# An antibody Fv against a (2Fe-2S)-binding protein: reading the interface one substitution at a time

The starting design is an antibody Fv, a heavy-chain variable domain paired with a light-chain one. Its target is a (2Fe-2S)-binding protein from Pseudomonadota, which carries an iron-sulfur cluster. Everything below, structures and outcomes alike, comes from computed models judged at the binding interface; nothing here was measured.

Target sequence: MSDGGVMNTETFLCRAADVPDGGALKIERAGRPPLAVFNVGGRFFVTDDTCTHGEASLSEGEIDADECVVECPWHSGAFDLATGKPCGAPCTIALKIHAFECRDGALYLLG

Starting design, heavy chain then light chain: VH: EVQLQESGPSLVKPSQTLSLTCSVTGDSLTSGWWSWIRKFPGNKLEYMGYINGGGSTYYHPSLKSRISITRDTSKNQYYLQLNSVTTEDTATYYCARNSLRYWGQGTSVTVSS VL: DIVLTQSPATLSVTPGDSVSLSCRASQSDDSPVHWYQQKSHESPRLLIKYTSQAMSGIPSRFSGSGSGTDFTLSINSVETEDFGMYFCQQGHRGLRTFGGGTKLEIK

A model of the two together, with the target as the first chain:
């Protein structure tokens, strides 16, 4: 199937209630890299799930709520969740951040 | 400011269960990651595990068969249970938040008959 | 499993000296090292994260460096409040490992 006509099938991510505070939810996508949805004190962030240093799943990483940072579970490299910028070695390549909206208790990917 | 305080018995007999409480003020347990660490005589530190804001836990593999970390969010407390203790579990026990930035004062536990 | 070996076990210095504390990993996996200070009768205090990033409020005389298996905490011009224990720590796929510590004491 072509991705060109499936914008609506990619718009729903998850229910907000399914992402615990201080936790994350991995979102699998057919034919696309997985996404991670993070909840930090009721603020939500959507990123690529795959760490740019290695191929670890960031939804399994430790979240530092004070710094708004996720640590890669393999080598403890870190990314700022708001900007995707690497902020802890050994990570050096930015994590892609995805725009979303929250409505009616659910998160939807934009674009 | 986040404050953590450990409480529990200072003496436990071998083969019994060690039970400790961490009382948290200045933040909610439903936010962040909440750890237990211990320091043995001779200054060796061991990371024991955590419970996160969603209630998921991680345990050090060497302790996995006898450790349990739980919480009561209404009391803003989280707990350590360590079963079947031996004298080798004698240590100062700390609770800590997130990337170990905030630590409790520590509580000394002796396992002795 | 990765073992962190800190050396020396004890380092005796006069205030004003500059010192380096070593942390050596038994194998390299690209992981950074974090450094903690523990003064007598206090809880550990995080000084340096990710090998070289000093935490807010840490005096500039503290710095961290290293890569691979060899990591160093440097203290330029030791002050009397710096005496105590220093620990390094690494994470490896969820497992957190501490070094055995270096005691920094007055000569």
């Amino acid at each position: 199937m072509s991705d060109g006509g499936v914008m609506n099938t990619e718009t729903f991510l998850c229910r907000a209630a399914d992402v615990p505070d201080g936790g994350a939810l991995k979102i699998e996508r057919a034919g696309r890299p997985p996404l991670a949805v993070f909840n930090v004190g009721g603020r939500f962030f959507v990123t690529d799930d795959t760490c740019t240093h290695g191929e670890a799943s960031l939804s399994e990483g430790e979240i530092d709520a004070d710094e708004c940072v996720v640590e890669c579970p393999w080598h403890s490299g870190a990314f700022d969740l708001a900007t995707g910028k690497p902020c802890g070695a050994p990570c050096t390549i930015a994590l892609k951040i995805h725009a979303f909206e929250c409505r009616d208790g659910a998160l939807y990917l934009l674009g | 400011e986040v404050q953590l305080q450990e409480s529990g018995p200072s003496l436990v007999k071998p083969s019994q269960t060690l039970s400790l409480t961490c009382s948290v003020t200045g933040d909610s347990l439903t936010s962040g990651w909440w750890s237990w660490i211990r320091k043995f005589p001779g200054n060796k530190l061991e990371y024991m595990g955590y419970i996160n804001g969603g209630g998921s836990t991680y345990y050090h593999p060497s302790l996995k068969s006898r450790i349990s970390i739980t919480r009561d969010t209404s009391k803003n407390q989280y707990y350590l249970q360590l079963n079947s203790v031996t004298t080798e579990d004698t240590a100062t026990y700390y609770c800590a938040r997130n990337s170990l930035r905030y630590w409790g004062q520590g509580t000394s536990v002796t396992v002795s008959s | 499993d990765i073992v962190l070996t800190q050396s020396p076990a004890t380092l005796s210095v006069t205030p004003g000296d500059s010192v380096s504390l070593s942390c050596r990993a038994s194998q390299s996996d690209d992981s950074p090292v974090h450094w903690y200070q523990q003064k007598s009768h206090e809880s550990p205090r995080l000084l340096i994260k990710y090998t070289s990033q000093a935490m807010s409020g840490i005096p500039s005389r503290f710095s961290g460096s290293g890569s691979g298996t060899d990591f160093t905490l440097s203290i330029n011009s030791v002050e009397t409040e710096d005496f105590g224990m220093y620990f390094c720590q690494q994470g490896h796929r969820g497992l957190r490992t501490f070094g055995g510590g270096t005691k920094l004491e007055i000569k």

Residues are numbered sequentially along each chain, so the numbers do not follow an antibody numbering scheme.

In the starting model, the two chains share an acidic, loop-rich face of the target. The heavy chain covers target residues Asp21 and Gly22 and the stretch from Gly61 to Glu67. Its Trp33 lies against target Gly61 and Glu62 and hydrogen-bonds to the backbone of Gly22, while Arg97 and Arg101 form salt bridges with target Asp66 and Glu67. The light chain covers target His53, the Pro73 to His75 loop and the surface around Ala78 and Gly88. At its center, Tyr50 hydrogen-bonds to target Glu71 and rests on Ala78 and Gly88. One blemish is heavy-chain Asp27, which sits close to target Asp66, acid beside acid.

## Heavy-chain serine 99 to aspartate

Heavy-chain Ser99 sits in CDR-H3, with a backbone hydrogen bond to target Glu62 and a hydrogen bond to Asp64. The substitution puts a negative charge at this spot. The calculation rates the variant level with the incumbent, which stays in place. Asp99 keeps the backbone hydrogen bond to Glu62 but now lies near Asp64, a like charge. Heavy-chain Asp27 is no longer close to target Asp66, so one acidic clash may simply have replaced another.

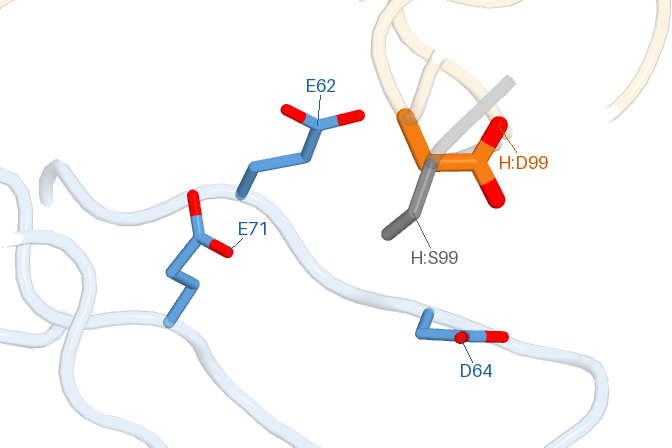
Heavy-chain serine 99 to aspartate, with the old side chain in gray, the new one in orange and target residues Glu62, Asp64 and Glu71 in blue. These views use one predicted model apiece and draw its polar contacts as dashes; a bond that most other predictions lack is treated as absent in the text.

## Heavy-chain arginine 101 to asparagine

Also in CDR-H3, heavy-chain Arg101 forms a salt bridge with target Glu67. Asparagine is shorter and uncharged. Here the outcome is neutral, and the incumbent is kept. Asn101 has only a glancing contact with target Asp64, and the salt bridge is gone. The likely reading is that this one charge pair, near the edge of the contacts, adds little to the predicted interface.

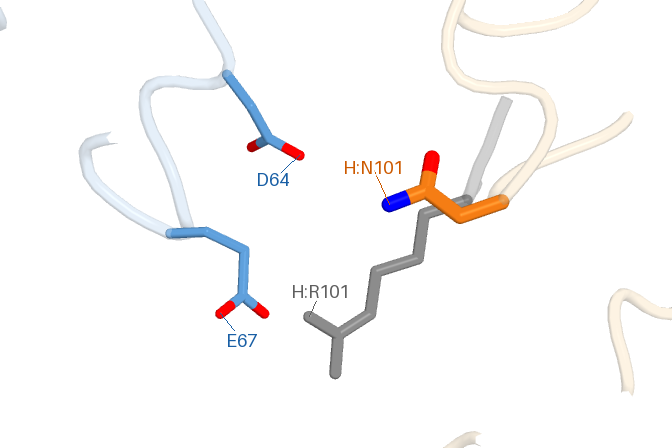
Heavy-chain arginine 101 to asparagine, shown with target residues Asp64 and Glu67.

## Heavy-chain asparagine 52 to lysine

Heavy-chain Asn52, in CDR-H2, makes slight contact with target Gly22. Lysine brings length and a positive charge toward an acidic surface. Even so, the calculation sees no real difference, and the incumbent remains. Lys52 only brushes target Glu60 and forms no salt bridge there. Elsewhere, heavy-chain Tyr102 gains a hydrogen bond to target Asp66, and Asp27 moves out of its range. A favorable charge probably helps little unless it finds a firm partner.

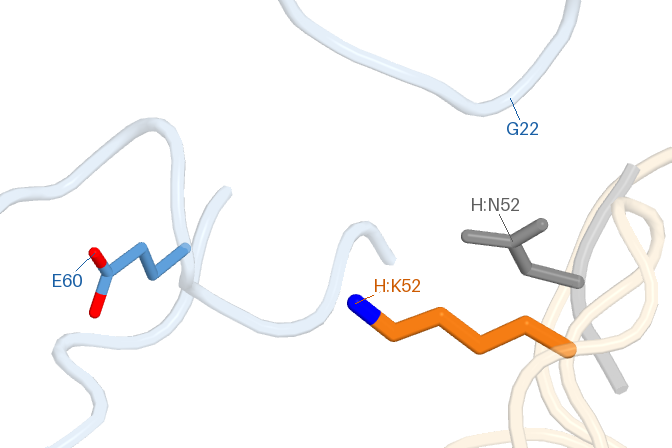
Heavy-chain asparagine 52 to lysine, shown with target residues Gly22 and Glu60.

## Light-chain tyrosine 50 to alanine

Light-chain Tyr50, in CDR-L2, hydrogen-bonds to target Glu71 and lies against Glu71, Ala78 and Gly88. Alanine removes both the ring and the hydroxyl. This variant is strongly disfavored by the calculation, so the tyrosine stays. The model no longer settles on a confident placement of the antibody, which means no new contacts can be read. The loss of a large aromatic surface at the center of the light-chain contacts is the likely cause.

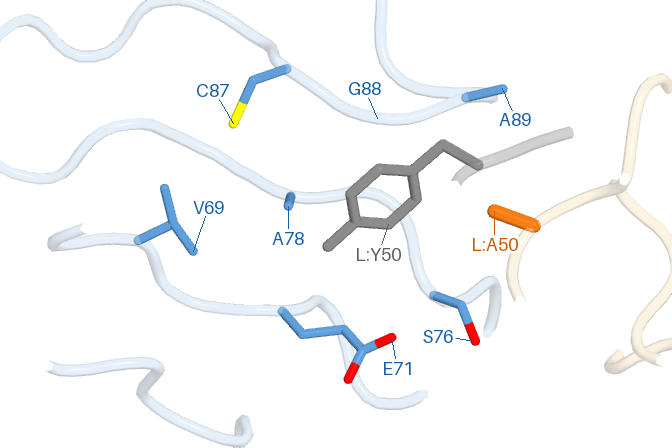
Light-chain tyrosine 50 to alanine, shown with target residues Val69, Glu71, Ser76, Ala78, Cys87, Gly88 and Ala89.

## Light-chain aspartate 29 to serine

In CDR-L1, light-chain Asp29 rests on target His75 and makes a backbone hydrogen bond to it. Serine is smaller and uncharged. The result is a tie, and the incumbent is unchanged. Ser29 keeps only a light touch on His75, but the neighboring light-chain Ser31 now lies against the same histidine. That replacement contact may be why nothing is lost overall.

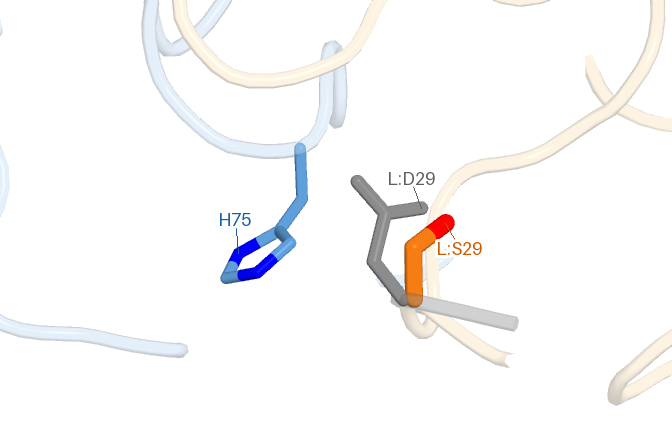
Light-chain aspartate 29 to serine, shown with target residue His75.

## Heavy-chain glycine 53 to serine

Heavy-chain Gly53, in CDR-H2, just meets target Asp21 and has no side chain to offer. Serine adds a small hydroxyl group. The calculation plainly favors this variant, and it becomes the new incumbent. The Ser53 side chain hydrogen-bonds to the backbone of target Gly22. Heavy-chain Ser31 also gains a hydrogen bond to target Asp21, and Arg101 a salt bridge with Asp66. A small polar group suits this tight, polar spot, though the gains nearby may contribute as well.

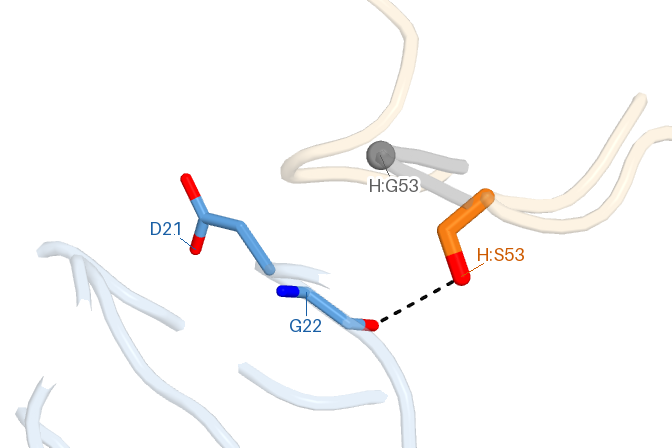
Heavy-chain glycine 53 to serine, shown with target residues Asp21 and Gly22.

## Heavy-chain asparagine 98 to aspartate

In the new incumbent, heavy-chain Asn98 of CDR-H3 hydrogen-bonds to target Glu62 and rests against it. Aspartate is nearly the same size but negatively charged. The calculation disfavors the change, and Asn98 is retained. Asp98 now sits near both Glu62 and Asp64, and the salt bridges from heavy-chain Arg97 and Arg101 to target Asp66 disappear. New hydrogen bonds from heavy-chain Ser53 and Ser99 do not make up for this. Repulsion between like charges is the likeliest reason.

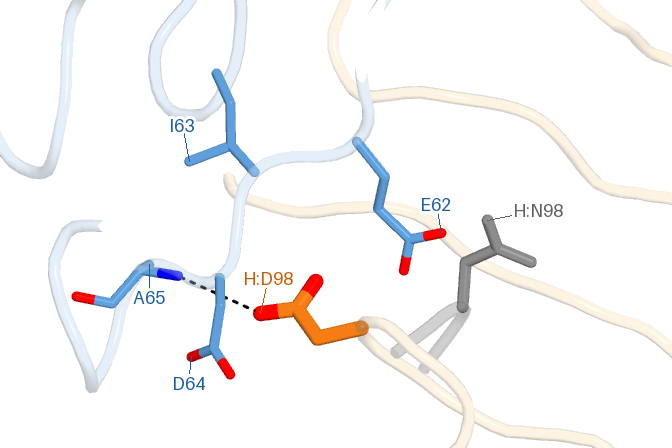
Heavy-chain asparagine 98 to aspartate, with the old binder laid onto the new pose and target residues Glu62, Ile63, Asp64 and Ala65 drawn.

## Heavy-chain serine 31 to glutamine

Heavy-chain Ser31, in CDR-H1, hydrogen-bonds to target Asp21. Glutamine extends the side chain while keeping it polar and uncharged. Neither side gains in the calculation, and the incumbent holds. Gln31 keeps the hydrogen bond and lies more fully against Asp21, while the salt bridge between heavy-chain Arg97 and target Asp66 is lost. The added contact and the lost one may roughly cancel.

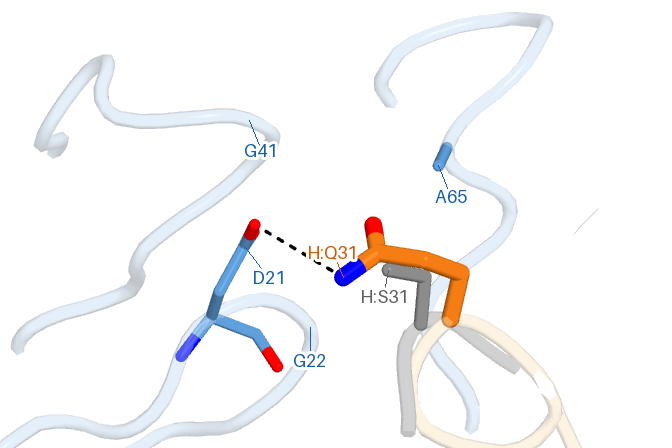
Heavy-chain serine 31 to glutamine, shown with target residues Asp21, Gly22, Gly41 and Ala65.

## Light-chain tyrosine 50 to histidine

This substitution returns to light-chain Tyr50, which in the incumbent hydrogen-bonds to target Glu71 and rests on Ala78, Gly88 and Ala89. Histidine is smaller but still has a ring. The variant comes out even with the incumbent, which is kept. His50 lies on Gly88 and hydrogen-bonds to the backbone of Ala89. Light-chain Lys49 gains a salt bridge with target Glu67, as heavy-chain Arg97 and Arg101 lose theirs with Asp66. Set beside the alanine variant, this suggests that an aromatic, polar side chain matters more here than tyrosine itself.

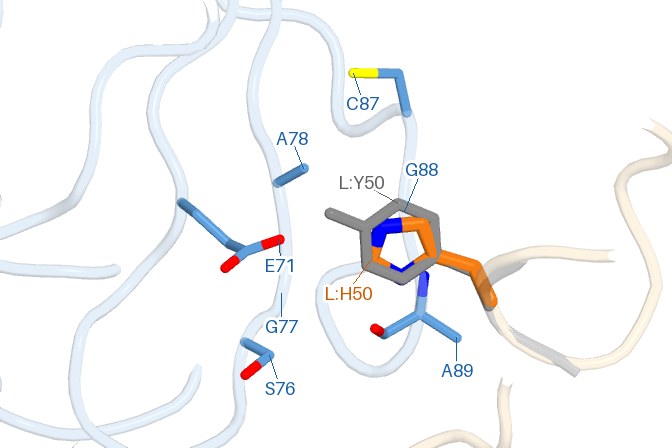
Light-chain tyrosine 50 to histidine, shown with target residues Glu71, Ser76, Gly77, Ala78, Cys87, Gly88 and Ala89.

## Light-chain arginine 96 to lysine

Light-chain Arg96, in CDR-L3, forms salt bridges with target Glu62 and Glu71. Lysine keeps the positive charge on a different end group. The calculation shows no clear preference, and arginine stays. Lys96 only skims the two glutamates, without a salt bridge to either. Heavy-chain Ser53 settles against target Gly22, and light-chain Arg93 gains a backbone hydrogen bond with Pro73. Retaining a positive charge near two acids may be enough here.

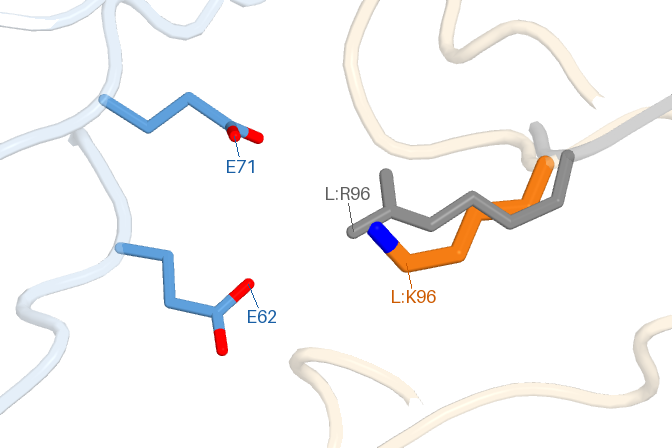
Light-chain arginine 96 to lysine, shown with target residues Glu62 and Glu71.

## Light-chain glutamine 53 to phenylalanine

The side chain of light-chain Gln53, in CDR-L2, hydrogen-bonds to the backbone of target Cys87. Phenylalanine trades that polarity for a greasy ring. The outcome is again neutral, and glutamine is kept. Phe53 merely grazes target Glu67. Light-chain Pro32 now rests on Ser76 and Gly77, and Ser31 hydrogen-bonds to the backbone of His75, while heavy-chain Ser53, Arg97 and Arg101 each lose a polar contact. With so much shifting at once, the contacts do not isolate a cause.

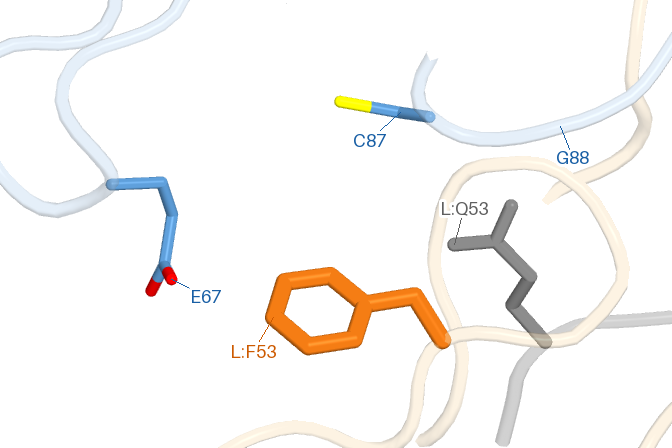
Light-chain glutamine 53 to phenylalanine, shown with target residues Glu67, Cys87 and Gly88.

## Light-chain glycine 94 to proline

In the incumbent, light-chain Gly94 of CDR-L3 has only a faint contact with target Pro73. Proline makes the loop more rigid. The calculation leaves the two designs level, and the glycine remains. Pro94 has no lasting contact with the target. Around it, light-chain Arg93 gains a salt bridge with Glu62 and Gly91 a backbone hydrogen bond to Ser76, but heavy-chain Arg101 loses its bridge with Asp66. The likely reason for the tie is that this side chain sits too far out to matter.

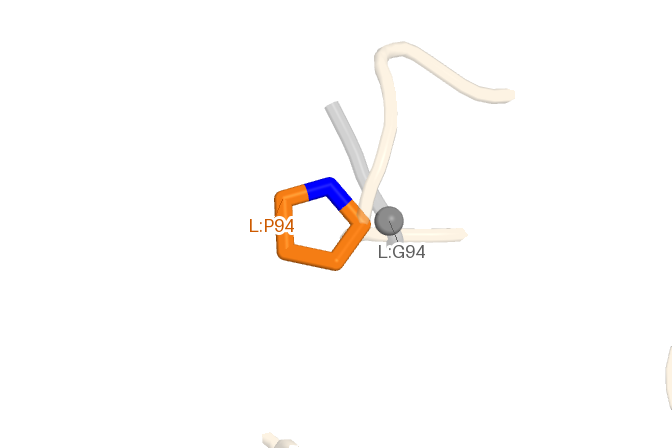
Light-chain glycine 94 to proline; no target residue is close enough to be drawn.

## Heavy-chain glycine 32 to histidine

Heavy-chain Gly32, in CDR-H1, has no steady contact with the target. Histidine adds a polar ring. This variant is plainly favored by the calculation and replaces the incumbent. His32 lies against target Asp64 and Ala65 and hydrogen-bonds to the backbone of Ala65. Heavy-chain Ser53 also settles on Gly22, though Arg101 loses its salt bridge with Asp66. The likely gain is new polar and surface contact from a position that previously offered none.

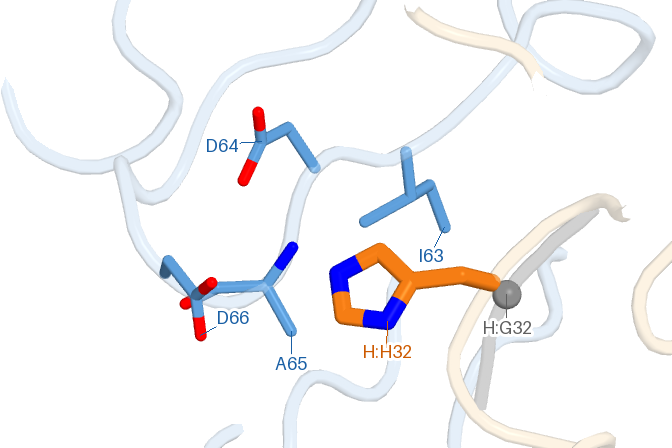
Heavy-chain glycine 32 to histidine, shown with target residues Ile63, Asp64, Ala65 and Asp66.

## Heavy-chain serine 31 to tyrosine

With His32 in place, the neighboring heavy-chain Ser31 has light contact with target Asp21, Gly22, Ile63 and Ala65. Tyrosine puts a much larger ring there. No meaningful change follows in the calculation, and serine is kept. Tyr31 rests on Asp21, but heavy-chain Ser53 no longer lies against Gly22. As with glutamine, extra bulk at this position seems to gain one contact at the expense of another.

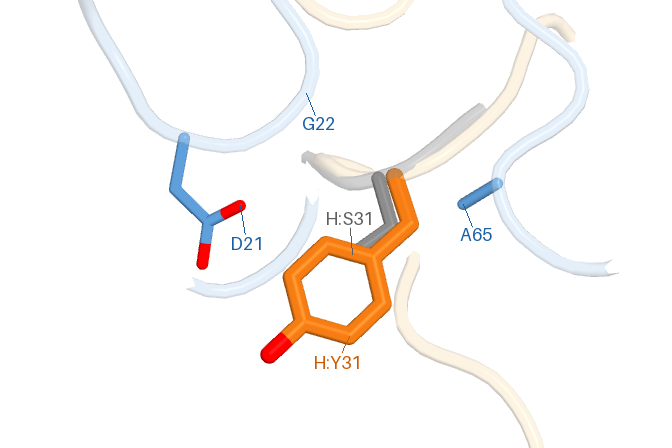
Heavy-chain serine 31 to tyrosine, shown with target residues Asp21, Gly22 and Ala65.

## Heavy-chain tryptophan 33 to phenylalanine

Heavy-chain Trp33, in CDR-H1, lies across target Gly61 and Glu62. Phenylalanine is still aromatic but smaller. The calculation strongly disfavors it, and tryptophan stays. Phe33 reaches Glu62 but not Gly61, and heavy-chain His32 loses its contact with Asp64. The missing aromatic surface is the likely reason, although the visible losses look modest beside so large an effect.

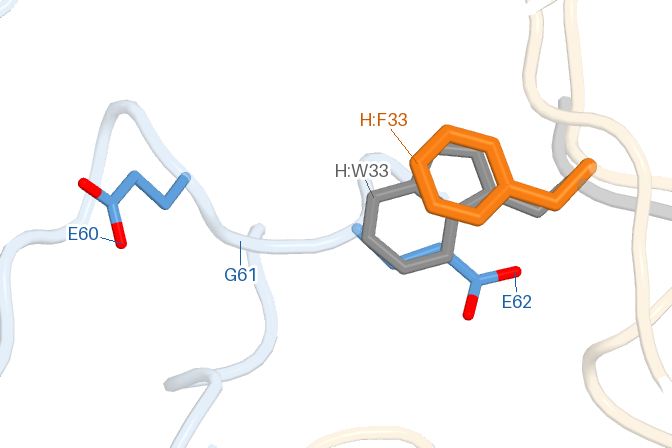
Heavy-chain tryptophan 33 to phenylalanine, shown with target residues Glu60, Gly61 and Glu62.

## Light-chain glycine 91 to proline

Light-chain Gly91, in CDR-L3, makes slight contact with target Trp74 and Ser76. Proline adds a compact nonpolar ring and stiffens the loop. The calculation plainly favors the variant, which is carried forward. Pro91 now rests against Ser76, while light-chain Asp29 gives up some of its contact with His75. Added surface in a close-fitting spot probably explains the gain, perhaps helped by the stiffer loop.

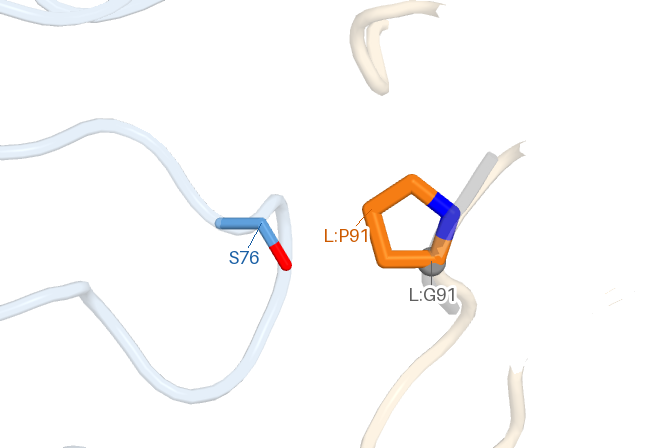
Light-chain glycine 91 to proline, shown with target residue Ser76.

## The overall best design

The best design is this last incumbent, which carries heavy-chain Ser53 and His32 and light-chain Pro91. The calculation favors it strongly over the starting design, and its predicted interface is confident.

Best design, heavy chain then light chain: VH: EVQLQESGPSLVKPSQTLSLTCSVTGDSLTSHWWSWIRKFPGNKLEYMGYINSGGSTYYHPSLKSRISITRDTSKNQYYLQLNSVTTEDTATYYCARNSLRYWGQGTSVTVSS VL: DIVLTQSPATLSVTPGDSVSLSCRASQSDDSPVHWYQQKSHESPRLLIKYTSQAMSGIPSRFSGSGSGTDFTLSINSVETEDFGMYFCQQPHRGLRTFGGGTKLEIK

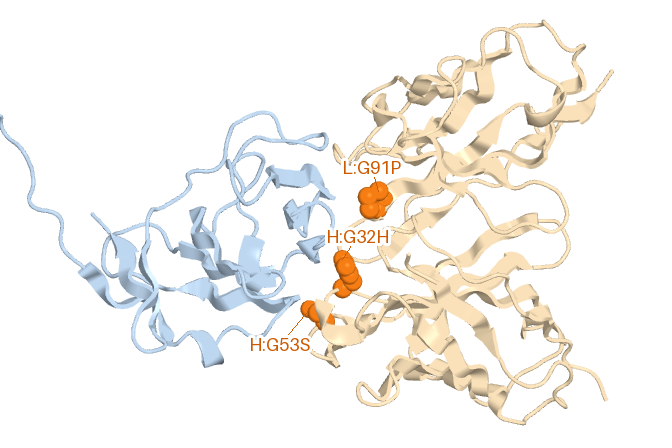
The whole final complex, with the target in pale blue, the binder in pale orange and the side chains that differ from the start as orange spheres.

## What this target wants from a binder

The predictions favor two aromatic anchors. Heavy-chain position 33 calls for the full breadth of tryptophan over target Gly61 and Glu62, since even phenylalanine falls far short. Light-chain position 50 needs a ring with some polarity, facing Ala78, Gly88 and Ala89: tyrosine and histidine are level, while alanine fails badly.

Around these anchors, the predictions favor filling small gaps where a glycine leaves the target uncovered. Serine at heavy-chain 53, histidine at heavy-chain 32 and proline at light-chain 91 each do so. The gap has to face the target, however, as proline at light-chain 94 gains nothing.

The target's acidic patch suggests avoiding added negative charge, most clearly at heavy-chain 98, where asparagine is preferred to aspartate. The rule is not absolute, because aspartate at heavy-chain 99 is neutral. Nor is positive charge a sure gain: lysine at heavy-chain 52 adds nothing, and the salt bridges of heavy-chain Arg101 and light-chain Arg96 can each be lost without a predicted penalty. Heavy-chain 31 and light-chain 29 and 53 also tolerate the changes tried. The predictions therefore favor protecting the aromatic anchors first, then adding compact side chains that touch the target directly.